Designing a minibinder for a LysR family transcriptional regulator

The target is a LysR family transcriptional regulator from Cytophagaceae, possibly a single domain of it.

Target sequence: MLLRQLEYIIAVDTERSFTRAADRCCITQPTLSQQIRCLEAHLNIEIFNRQQVPVVPTLEGQLILEKARGIVAEVRALEQFARQLNRKELAVYNLEAV

Starting binder: DARQELAELARELREAADNLPDDNDATRNVREFVAGFLAAIESNDDDMIDYYLDQVVNAYLEVDDEDIQEEIQELIELLDAARKAYRAA

Backbone model:
Amino acid sequence: MLLRQLEYIIAVDTERSFTRAADRCCITQPTLSQQIRCLEAHLNIEIFNRQQVPVVPTLEGQLILEKARGIVAEVRALEQFARQLNRKELAVYNLEAV
Amino acid sequence: DARQELAELARELREAADNLPDDNDATRNVREFVAGFLAAIESNDDDMIDYYLDQVVNAYLEVDDEDIQEEIQELIELLDAARKAYRAA
């Protein structure tokens, strides 16, 4: 399971379209669709009902998407925290150099 | 002109779909999806445009024959170009 696969299902849910989600993610639609199929196979859950127009998540898919949004948010928070640590480490180094 | 580009892409799409082998279930389905895509453009149905493009991608991912995959991949590129021209018009 890859973080980008979670970002892809979030994009499809936001756009209600595989084509617009692929545009948003700056990848081809075949690549996006293949990665989502890989995630669905790994989880053994159908996340989207592809027969509906516009595309919508399944009931199980809605629950997966809620978890996916939380995971992506925590990864973003981790990256932000790392930036704060680098600023704090640089500030301590500058104080000691004086 | 985005309308003229769309008309030319629609003609290319019809020709490319007609040249697909018709002895394969996947390529027969793709022909039907391309026809549905073009009808959706004529009726200004954005959701059906996206739906039919997605169905062609699904067929592409299920085909094992590499030569047929290449042909469908070229159709997908034309379909995407036509969708973008349609939205620009």

All structures and binding outcomes here come from prediction, not from experiment.

1. Q: Is D47N+Y60L, in the binder's helix 3, likely to strengthen binding? A: No, it probably weakens it greatly. D47 only grazes target V53, and Y60 only grazes target P30, yet the variant has no reliable pose. Such light contacts do not explain the loss, and the starting design remains the incumbent.

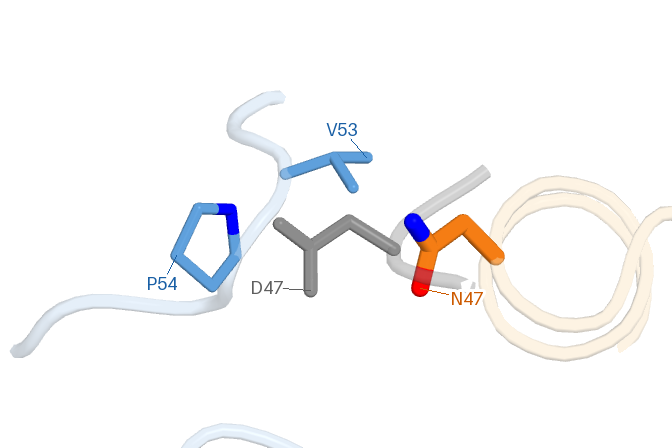
D47N beside target V53 and P54, with the old side chain gray, the new one orange and target residues blue. Each close-up shows one of several predicted models, with close polar atoms joined by dashes; some don't hold up in repeat predictions, and the text doesn't count them.

2. Q: How would you rate D54Y, in helix 3? A: Very harmful to binding, most likely. D54 rests against target F18 and hydrogen-bonds to target Q29. With tyrosine, no convincing complex emerges, perhaps because this site needs a small polar group. D54 stays.

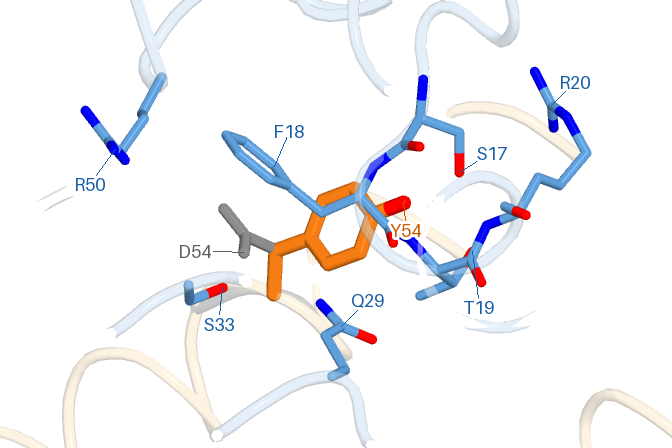
D54Y laid onto the earlier pose, near target F18, T19 and Q29.

3. Q: What verdict would you give L53A, in helix 3? A: Neutral; predicted binding is flat. Leucine and alanine both just brush target T19 and Q29, so the leucine seems to contribute little. Binder D50 gains contact with target S17, but the incumbent stands.

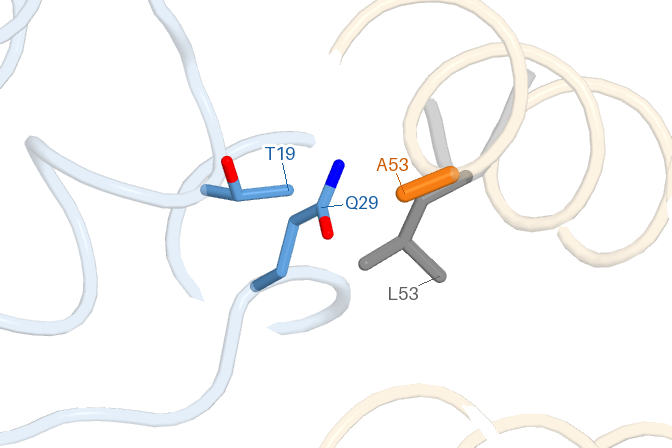
L53A beside target T19 and Q29.

4. Q: What is the expected effect of D47Q+D54L, both in helix 3? A: It is expected to diminish binding sharply, leaving no dependable pose. Leucine cannot make D54's hydrogen bond to target Q29, which fits the tyrosine result. However, the change at 47, beside target V53, may share the blame. Neither is kept.

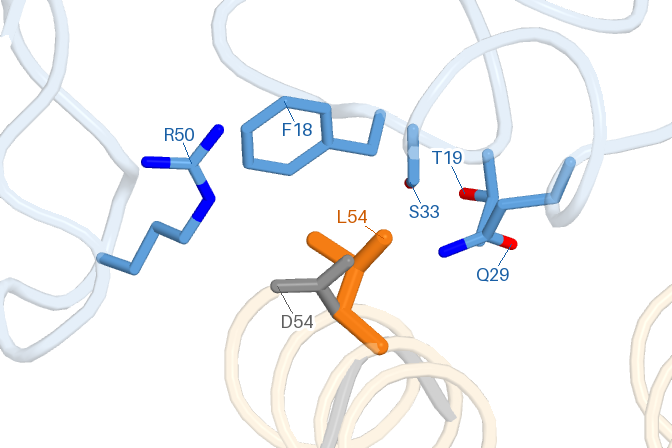
D54L laid onto the earlier pose, near target F18, Q29 and S33.

5. Q: Is V57L, in helix 3, likely to strengthen binding? A: No, it probably weakens it severely. Valine sits against target Q29 and P30, whereas the leucine variant cannot be placed with confidence. The longer side chain may crowd this spot, and the incumbent is unchanged.

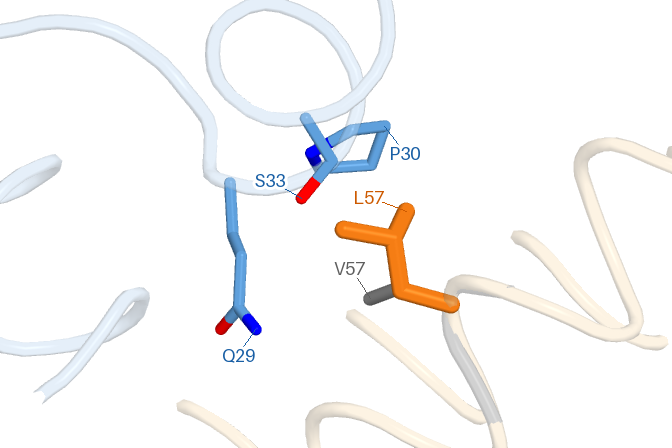
V57L laid onto the earlier pose, near target Q29, P30 and S33.

6. Q: How would you rate L53M, in helix 3? A: Beneficial, most likely. Methionine touches target T19 and Q29 as lightly as leucine does, so the contacts do not explain the gain. Its flexible chain might fit more comfortably. This variant becomes the incumbent.

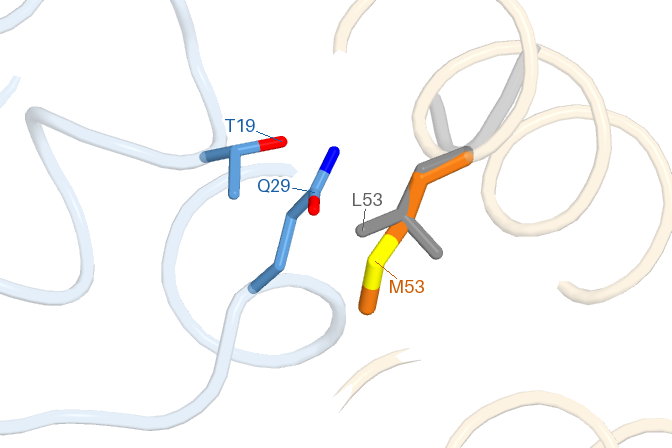
L53M beside target T19 and Q29.

7. Q: What verdict would you give D50S+L61F, both in helix 3? A: Unfavourable; predicted binding falls steeply. D50 hydrogen-bonds to target S17, lies against T19 and forms a salt bridge with R20. Serine instead bonds to target T19 and the F18 backbone. L61 spans target S33, Q34 and R37, while phenylalanine keeps only Q34. Binder D54 also switches its hydrogen bond from target Q29 to S33. Either substitution could be responsible, and both are dropped.

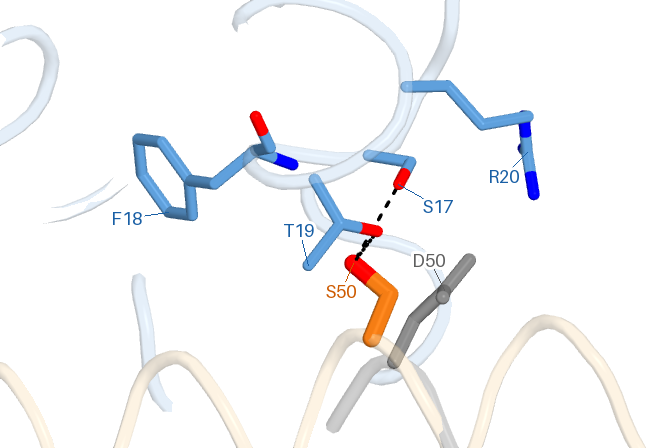
D50S beside target S17, F18, T19 and R20.

8. Q: What is the expected effect of D50V+E62P, both in helix 3? A: It is expected to enhance binding, despite removing the salt bridges to target R20 and R37. Valine keeps only the contact with target T19, and proline skims target R37 and R50. The binder shifts, bringing M53 against target T19 and moving D54's hydrogen bond from target Q29 to S17. The new seating may outweigh the lost charge pairs, though neither substitution can be credited alone. Both join the incumbent.

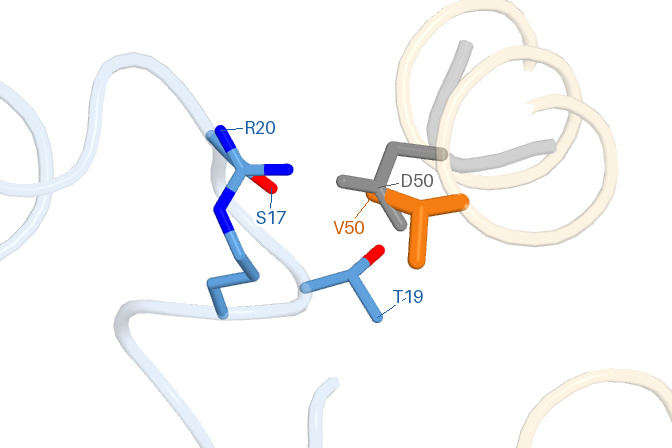
D50V beside target S17, T19 and R20.

9. Q: Is Y60F+K84R, in helices 3 and 4, likely to strengthen binding? A: No, it probably weakens it greatly. In the shifted pose, Y60 lies against target S33 and R37, with its backbone hydrogen-bonded to R37, while K84 grazes target T28. Neither replacement holds a steady contact. The pair cannot show which is at fault, and both are discarded.

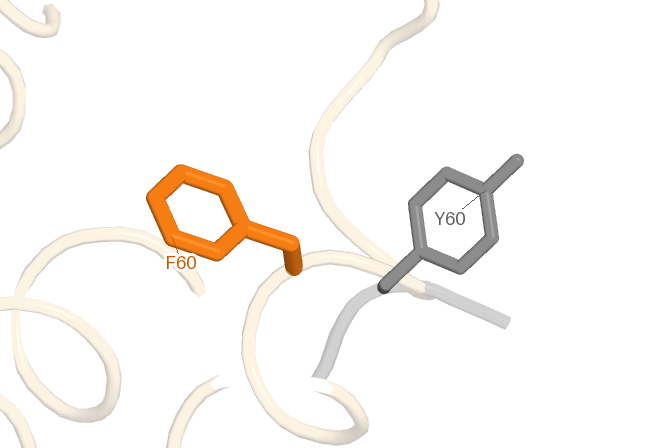
Y60F with the old binder laid onto the new pose, and no target residue near enough to draw.

10. Q: How would you rate V57A, in helix 3? A: Very harmful, most likely. V57 now nestles among target F18, Q29 and S33, and with alanine no trustworthy pose is found. This particular design may rely on valine's packing to stay seated. The incumbent holds.

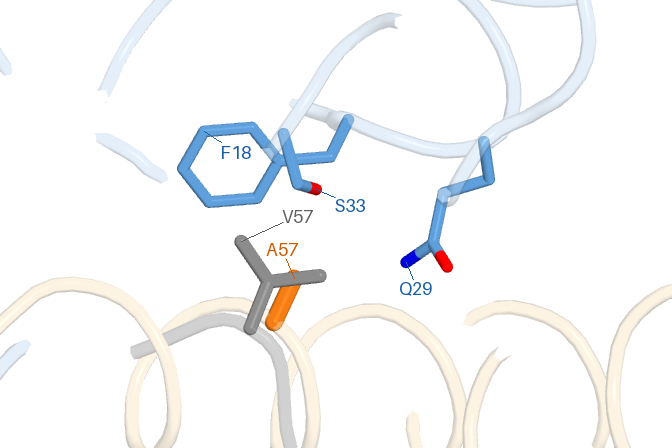
V57A with target F18, Q29 and S33.

11. Q: What verdict would you give I76L, in helix 4? A: Favourable; predicted binding goes up. Isoleucine contacts target Q29 and P30, and leucine only P30. However, binder M53's backbone now hydrogen-bonds to target Q29, while binder D80 meets target T28 and bonds to the Q29 backbone. Moving the side chain's branch point may let these neighbours settle in. I76L is carried forward.

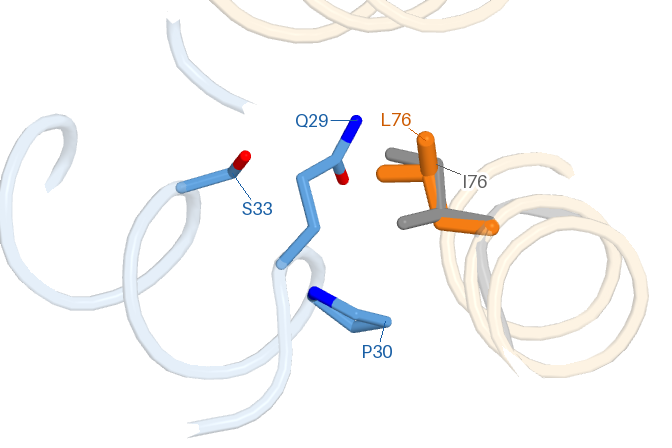
I76L beside target Q29, P30 and S33.

12. Q: What is the expected effect of Y60F alone, in helix 3? A: It is expected to diminish binding sharply. Tyrosine's packing against target S33 and R37, and its backbone bond to R37, dwindle to a faint touch on R37. Binder M53, V57 and Q69 lose contacts too. Only a hydroxyl is removed, so that group probably helps seat the ring on this polar surface. Y60 stays.

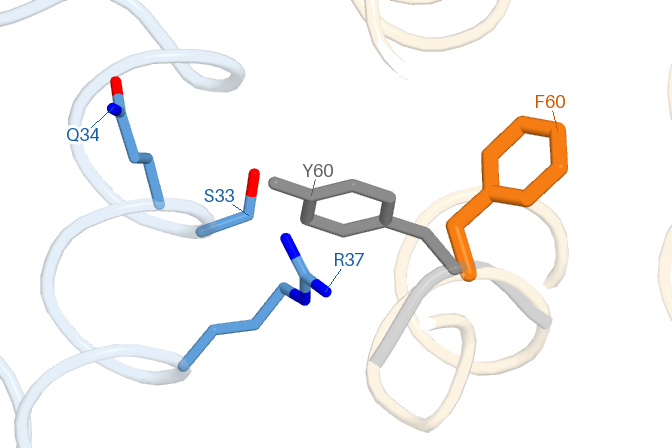
Y60F beside target S33, Q34 and R37.

13. Q: Is Q73N, in helix 4, likely to strengthen binding? A: No, it probably weakens it severely. Glutamine hydrogen-bonds to the backbone of target P30, while the shorter asparagine bonds to target Q34. Binder M53, D54 and L61 lose packing against target T19, V53 and R50, respectively. The shorter reach may disturb the wider fit, and Q73 is retained.

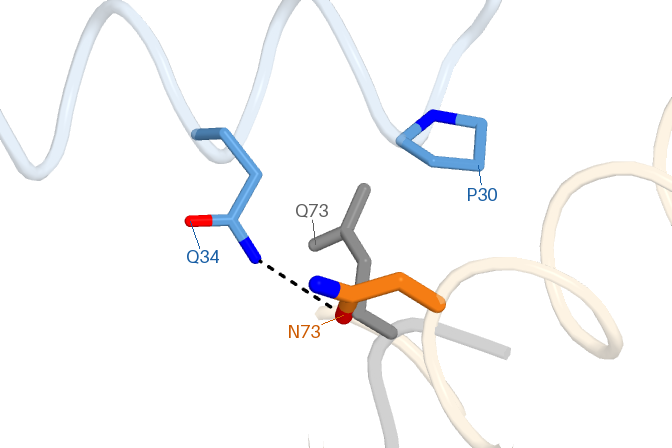
Q73N beside target P30 and Q34.

14. Q: How would you rate Y60Q, in helix 3? A: Very harmful, most likely. Glutamine is polar but has no ring to lay against target S33 and R37, and no credible pose results. Taken with Y60F, this suggests the site needs both ring and hydroxyl. The incumbent stands.

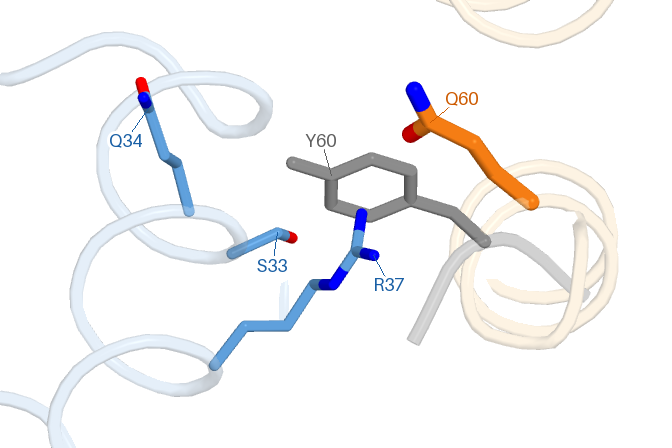
Y60Q with target S33, Q34 and R37.

15. Q: What verdict would you give V57A+P62A, both in helix 3? A: Favourable; predicted binding rises. A57 keeps valine's contact with target F18 but gives up Q29 and S33. A62 rests against target R50, which proline only skims, and binder Y60 gains target Q34. Removing proline may relax the helix enough to accommodate A57. However, I76L has also arrived since variant 10, so the cause of the reversal is uncertain. Both substitutions are kept.

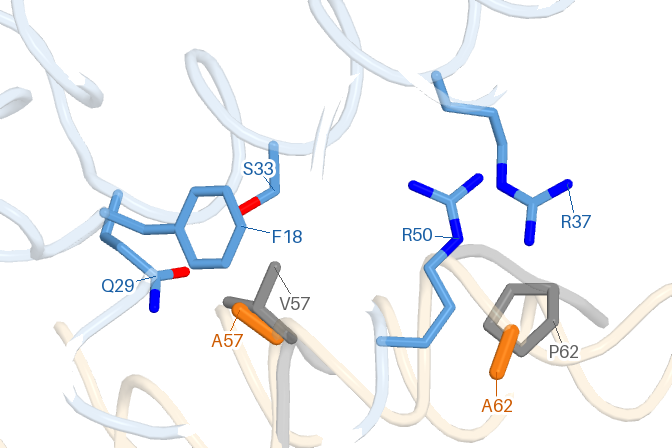
V57A+P62A beside target F18, Q29, S33, R37 and R50.

16. Q: What is the expected effect of E77N, in helix 4? A: It is expected to have essentially no effect. Both residues lie against target P30, suggesting that the charge matters little. Binder Q73 trades its bond to the target P30 backbone for one to Q34, and binder Q69 gains a bond to target R37 as L61 loses one. E77 stays.

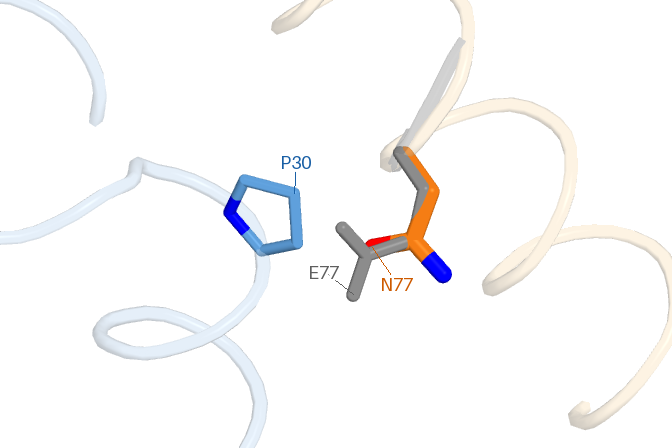
E77N beside target P30.

The best design is variant 15, which differs from the start by D50V+L53M+V57A+E62A+I76L. It is predicted to bind far better, with a confidently modelled interface.

Final binder: DARQELAELARELREAADNLPDDNDATRNVREFVAGFLAAIESNDDDMIVYYMDQVANAYLAVDDEDIQEEIQELLELLDAARKAYRAA

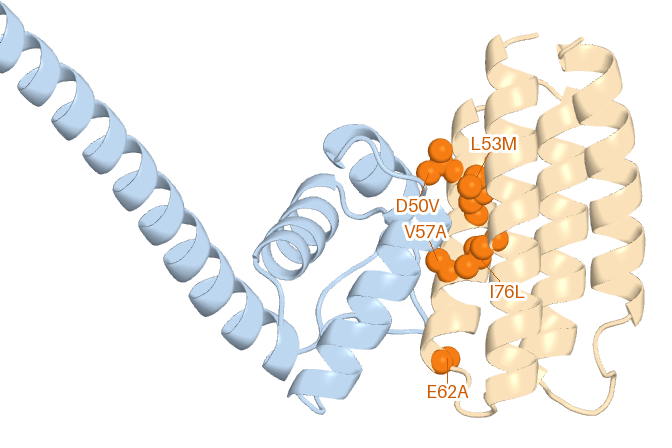
The final complex, with the target pale blue, the binder pale orange and the changed side chains as orange spheres.

The predictions favour a binder whose helix 3 combines nonpolar packing with well-placed polar groups. V50 and M53 cover target T19, A57 and L61 meet target F18, and L61 and A62 meet target R50. A small polar D54 bonds to target S17, F18 and T19, while Y60 lies along target S33, Q34 and R37. In helix 4, the predictions favour leucine at 76 against target P30 and the reach of glutamine at 73. Binder D80 bonds to the target Q29 backbone, and binder R83 and R87 pair with target D23, though these three are never varied.

The predictions argue against large or nonpolar residues at 54, replacing Y60 and shortening Q73. At 57, leucine fares badly and alanine depends on the surrounding substitutions. The starting salt bridges to target R20 and R37 appear dispensable, so overall fit seems to matter more than matching every charge.